# Fitting a minibinder to a GrpB family protein

How does a small helical protein grip a surface that is charged in one place and oily in the next? This site on a GrpB family protein sets acidic and basic side chains beside a largely hydrophobic helix and tail, so a binder must pair charges while covering nonpolar surface. All structures and outcomes here come from computation, not measurement.

Target sequence: MPLVQTKIIPTDTESGISLNNLKKEELGKLFPIIIKDYSDTWPDLYASEAKLLTDSFSHTEIVRIDHIGSTAIPGLKSKPTIDILLQITEQIDISKLKDIFTTLGYLINDHPENPAPHLTYVKGYTSQGFKGQAYHVHIRYGGDWDEIRFRDYLIRHEEIAKEYETLKLELAEKYPNDREAYTASKTEWIERINTLTRKQCNGAQRILDTLPV

Starting binder: GEEEKKKEEQRELRFYHKDLLKELFDRMRKYAKQKGAEKLFESLEDGMRAELNRTLEEGLAQGKPTDEVEADILRVMRELVDSFKRQVKALQ

Each design makes one or two swaps in the template, the best binder so far. Binder residues run from 1 to 92, and every residue numbered higher belongs to the target.

## Leucine in place of Tyr16

Tyr16, on the binder's first helix, only grazes target Leu196, Gln200 and Ala204. Would leucine improve, impair or maintain binding?

It is predicted to maintain it, and the starting binder remains the template. Leucine rests against Tyr153, Leu196, Thr197 and Gln200, but the binder loses contacts with the target's tail, which may offset the gain.

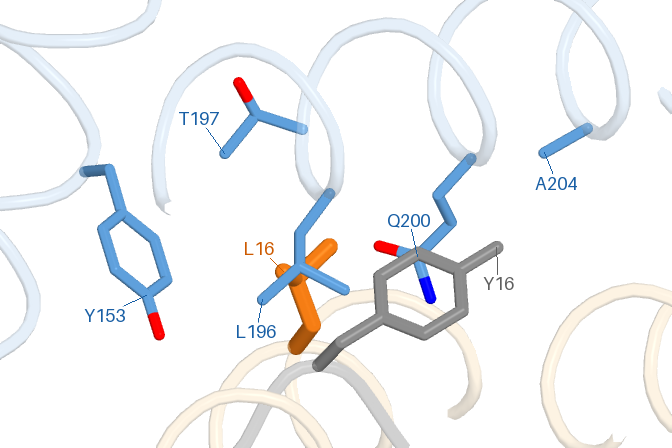
Leucine (orange) in place of Tyr16 (gray), with target Tyr153, Leu196 and Gln200 in blue. Each close-up shows one of several predicted models, with close polar atoms joined by dashes; the description keeps to bonds found in a majority of the models.

## Serine in place of Glu23, tyrosine in place of Arg27

Both first-helix residues touch target Leu208, and Arg27 also hydrogen-bonds to its backbone and reaches Leu211 and Pro212. Any binding penalty from these swaps?

Yes, a predicted penalty, so neither is kept. No reliable pose emerges. Losing arginine's hydrogen bond may matter, but the two effects cannot be separated.

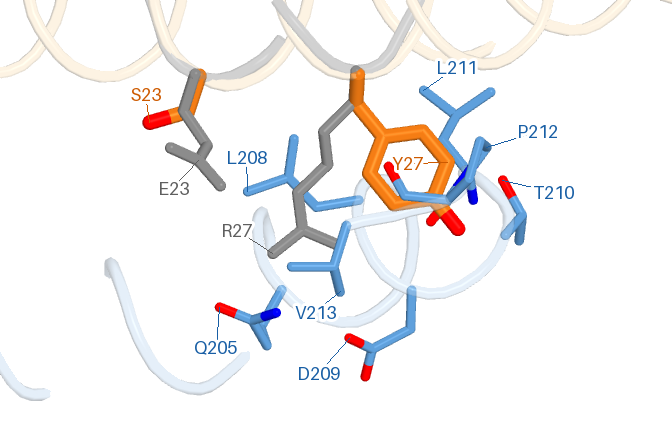
Serine and tyrosine in place of Glu23 and Arg27, overlaid on the template's pose near target Leu208 and Leu211.

## Leucine in place of Lys85

Lys85, on the third helix, hydrogen-bonds to the side chain and backbone of target Thr210. Should I prioritize leucine here?

No, predicted binding falls, and the template stands. The binder cannot be placed with confidence, plausibly because leucine's side chain donates no hydrogen bonds.

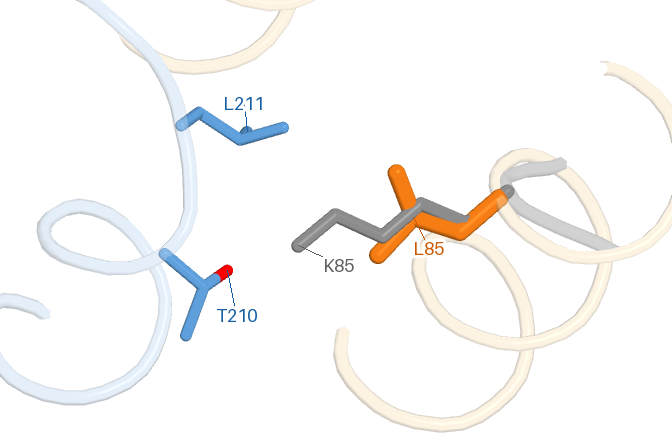
Leucine in place of Lys85, overlaid on the template's pose near target Thr210 and Leu211.

## Phenylalanine in place of Tyr16

Tyr16 still just brushes target Leu196, Gln200 and Ala204. Could you tell me whether phenylalanine makes a weaker binder?

It is predicted to be stronger, in fact, and this design becomes the template. Phe16 settles against Gln200, and binder Arg11 gains a salt bridge to Glu159. Since leucine brings no gain, the benefit may lie in keeping the ring while shedding the hydroxyl.

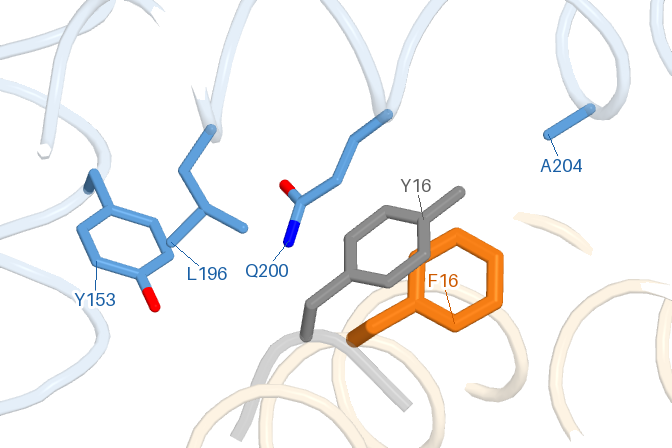
Phenylalanine in place of Tyr16, near target Leu196, Gln200 and Ala204.

## Glutamate in place of Met28, arginine in place of Lys85

First-helix Met28 skims target Leu211, while Lys85 leans on it and hydrogen-bonds to the Thr210 backbone. What happens when the binder carries both swaps?

Predicted binding deteriorates sharply, and both are dropped. With no dependable pose, the cause is uncertain: glutamate may put charge beside an oily residue, or arginine may fit poorly.

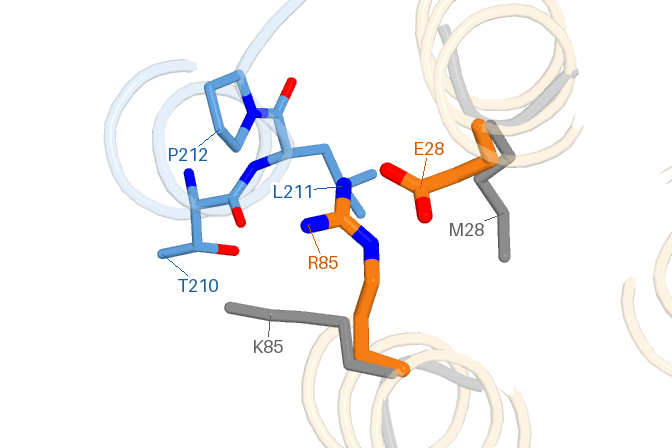
Glutamate and arginine in place of Met28 and Lys85, overlaid on the template's pose near target Thr210 and Leu211.

## Leucine in place of Asp19, valine in place of Arg27

First-helix Asp19 forms a salt bridge with target Arg156 and a hydrogen bond with His157. Arg27 bonds to the backbones of Leu208 and Leu211. Would these swaps help, harm or preserve binding?

They are expected to harm it greatly, so the template stays. The pose is unresolved, but neither hydrocarbon side chain could supply those polar bonds.

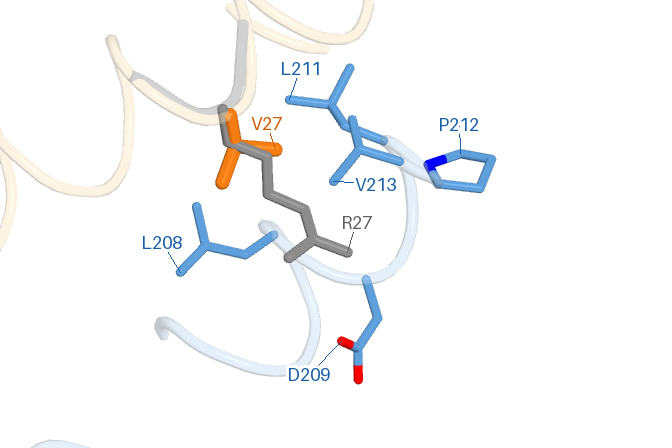
Valine in place of Arg27, overlaid on the template's pose near target Leu208 and Leu211.

## Glutamate in place of Asp19, serine in place of Gly47

Asp19 engages target Arg156 and His157, whereas Gly47, on the second helix, makes no lasting target contact. Is there a cost to this pair?

Yes, a large predicted cost, and neither is retained. No trustworthy pose results. Glutamate keeps the charge but may be too long, or serine may disturb the binder's own packing.

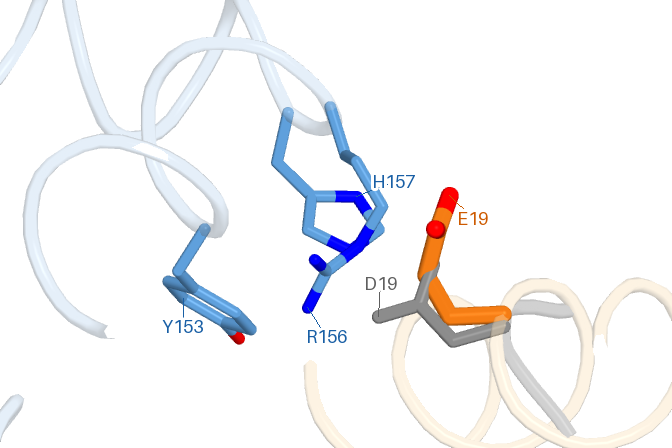
Glutamate in place of Asp19, overlaid on the template's pose near target Arg156 and His157.

## Methionine in place of Glu23, lysine in place of Gly36

Glu23 lies against target Leu208, and Gly36 sits in a loop without a steady target partner. Does this design deserve priority?

Yes, predicted binding rises, and both swaps enter the template. Met23 covers Ala204 and Leu208, and a shift in pose brings binder Phe16 onto Gly203 and Ala204. Methionine probably suits this oily patch better than a charge does, though Lys36, still without a partner, could contribute indirectly.

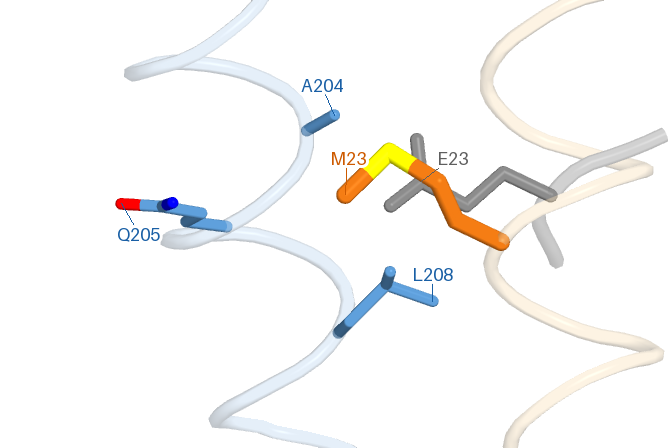
Methionine in place of Glu23, near target Ala204 and Leu208.

## Valine in place of Phe15

First-helix Phe15 rests on target His157, Glu159 and Ile160. Might valine make this a weaker binder?

Yes, far weaker in the prediction, so the template keeps Phe15. Valine touches Tyr153 and His157 but misses Ile160, and the shifted pose takes Phe16 off Gly203 and Ala204. This short, branched side chain probably lacks reach, and it is also less suited to a helix.

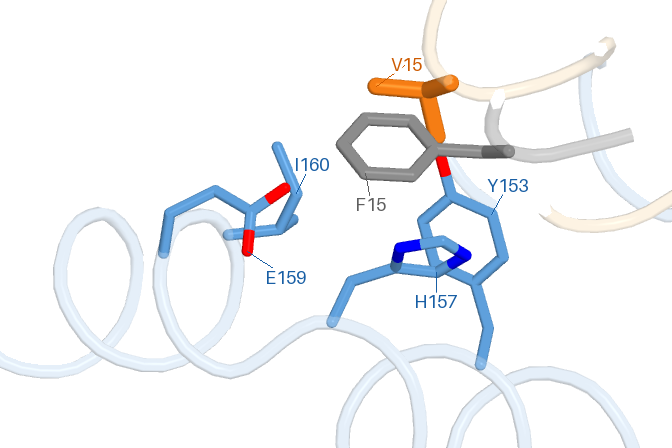
Valine in place of Phe15, near target Tyr153, His157 and Ile160.

## Arginine in place of Lys18

First-helix Lys18 hydrogen-bonds to the backbone of target Arg156 and touches His157. How does binding respond to arginine?

Computed binding drops steeply, and lysine stays. Arginine trades the backbone bond for a hydrogen bond to His157 and a salt bridge to Glu159. These contacts look reasonable and do not explain so large a loss.

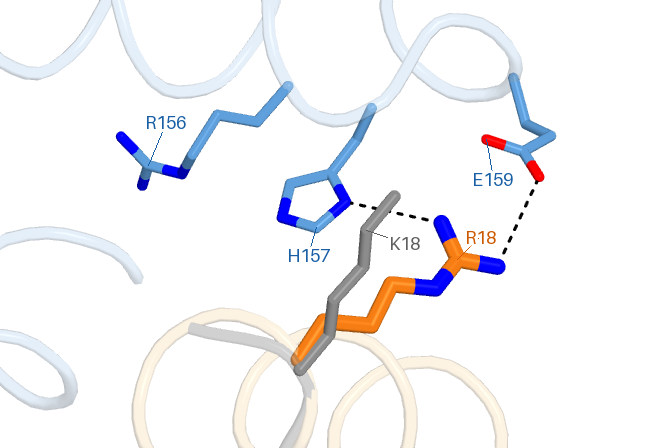
Arginine in place of Lys18, near target Arg156, His157 and Glu159.

## Leucine in place of Phe15, valine in place of Leu74

Phe15 contacts target His157, Glu159 and Ile160, while third-helix Leu74 hardly reaches Ile207. Do these swaps improve, impair or maintain binding?

They are predicted to improve it, making this the template. Leu15 holds His157 and Ile160, and Val74 nestles against Ile207. Leucine seems to have the reach that valine lacks at position 15, but neither swap can be credited alone.

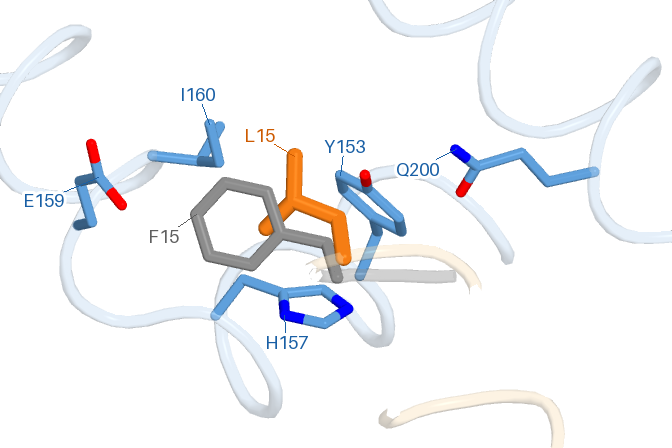
Leucine in place of Phe15, near target His157 and Ile160.

## Methionine in place of Glu12

First-helix Glu12 lies on target Leu196, and its backbone hydrogen-bonds to Gln200. Any penalty from methionine?

Yes, a heavy predicted penalty, so Glu12 remains. Methionine still touches Leu196, but the pose moves, the Gln200 bond disappears and Phe16 leaves Gly203 and Ala204. Because that bond comes from the backbone, the side chain probably acts indirectly, by changing how the helix sits.

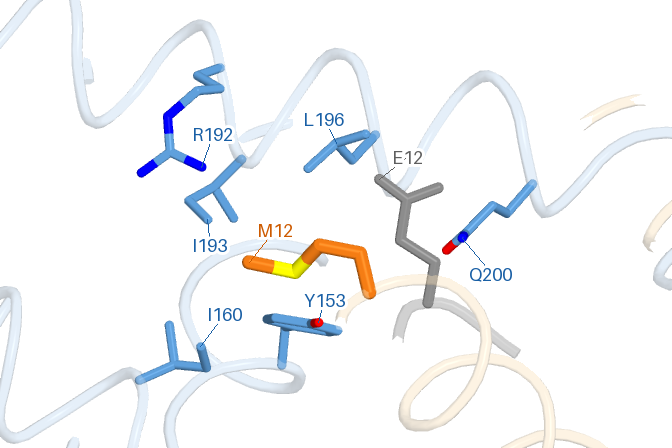
Methionine in place of Glu12, near target Arg192, Leu196 and Gln200.

## Threonine in place of Glu12, arginine in place of Leu24

Glu12 meets target Leu196 and Gln200, and Leu24, farther along the same helix, presses on Leu208. Should I put this design high on the list to make?

No, expected binding falls a long way, and the template is unchanged. No convincing pose is found. Arginine may bring charge into a hydrophobic contact, and threonine may unsettle the helix.

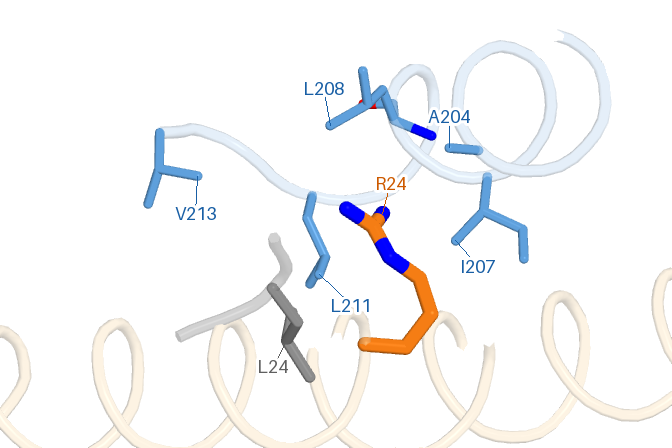
Arginine in place of Leu24, overlaid on the template's pose near target Ile207 and Leu208.

## Alanine in place of Glu12, leucine in place of Phe16

Glu12 contacts target Leu196 and Gln200, while Phe16 spans Gln200, Gly203, Ala204 and Ile207. Can you tell me if this pair weakens the binder?

Yes, it is modelled as weaker and is set aside. Ala12 keeps the backbone bond to Gln200 but loses Leu196, and Leu16 holds Gln200 and Ala204 but loses Gly203 and Ile207. Thinner packing at either position could be responsible.

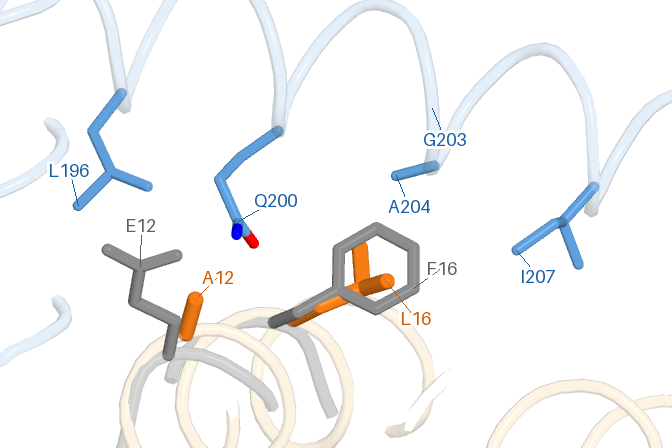
Alanine and leucine in place of Glu12 and Phe16, near target Leu196, Gln200 and Ala204.

## Lysine in place of Arg27, isoleucine in place of Val69

Arg27 bonds to the backbone of target Leu208, pairs with Asp209 and touches Val213. Third-helix Val69 has no consistent target contact. What happens with both swapped?

Predicted binding stays about level, so the template holds. Lys27 gives up Leu208 and Asp209 but bonds to the Val213 backbone, and Ile69 stays out of contact. A long, positive hydrogen-bond donor may be enough at position 27.

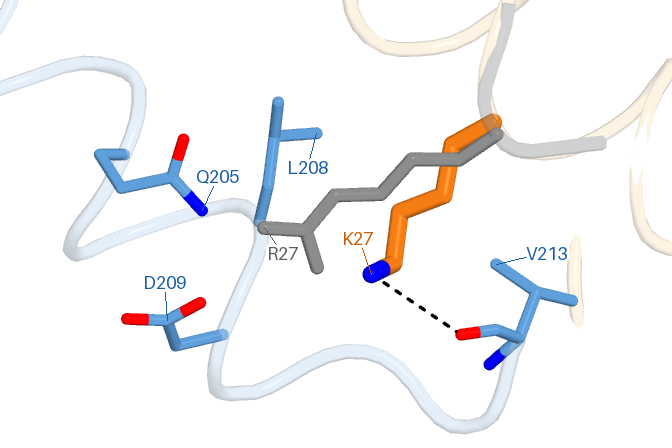
Lysine in place of Arg27, near target Leu208, Asp209 and Val213.

## Tryptophan in place of Glu70, tyrosine in place of Val81

On the third helix, Glu70 grazes target Ile207 and Val81 sits against Pro212 and Val213. Would you expect stronger, weaker or similar binding?

The prediction is much weaker binding, and neither swap is kept. Trp70 lies on Ile207, while Tyr81 meets Leu211 and bonds to the Pro212 backbone. However, binder Phe16 and Leu20 lose Ile207, suggesting that the added bulk displaces first-helix packing.

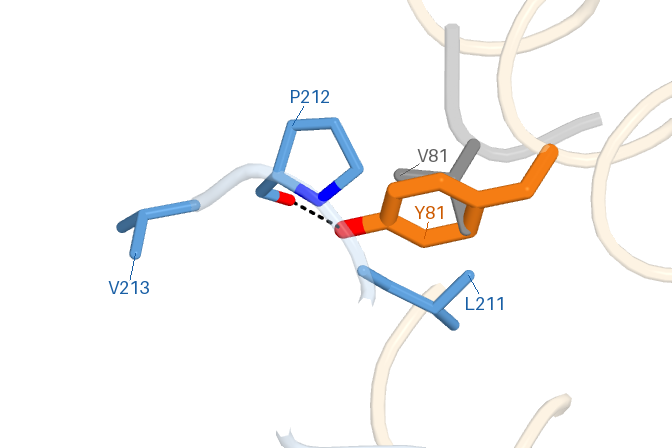
Tyrosine in place of Val81, near target Leu211, Pro212 and Val213.

## What does this target want from a binder?

The best design carries leucine in place of Phe15, phenylalanine in place of Tyr16, methionine in place of Glu23, lysine in place of Gly36 and valine in place of Leu74. Its predicted binding is far better than the starting binder's, and its interface is confidently modelled.

Final sequence: GEEEKKKEEQRELRLFHKDLLKMLFDRMRKYAKQKKAEKLFESLEDGMRAELNRTLEEGLAQGKPTDEVEADIVRVMRELVDSFKRQVKALQ

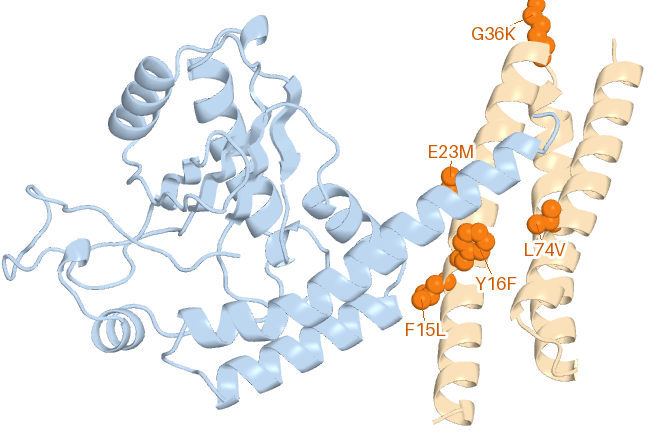
The final complex, with the target pale blue, the binder pale orange and the swapped side chains as orange spheres.

The predictions favor a hydrophobic face on the binder's first helix. Phe16, Leu20, Met23 and Leu24 cover the target's helix from Gln200 to Leu208, and position 15 wants a nonpolar side chain long enough to reach Ile160. The third helix adds compact valines at 74 and 81.

Around that face, they favor polar residues: glutamate at 12, lysine at 18, aspartate at 19 beside target Arg156 and His157, arginine or lysine at 27, and lysine at 85 to bond with the tail's backbone.

They disfavor methionine at 12, valine at 15, arginine at 18 and leucine at 85. Paired swaps warn, less specifically, against charge at 24 or 28, replacing Asp19, losing the positive charge at 27, and large rings at 70 and 81.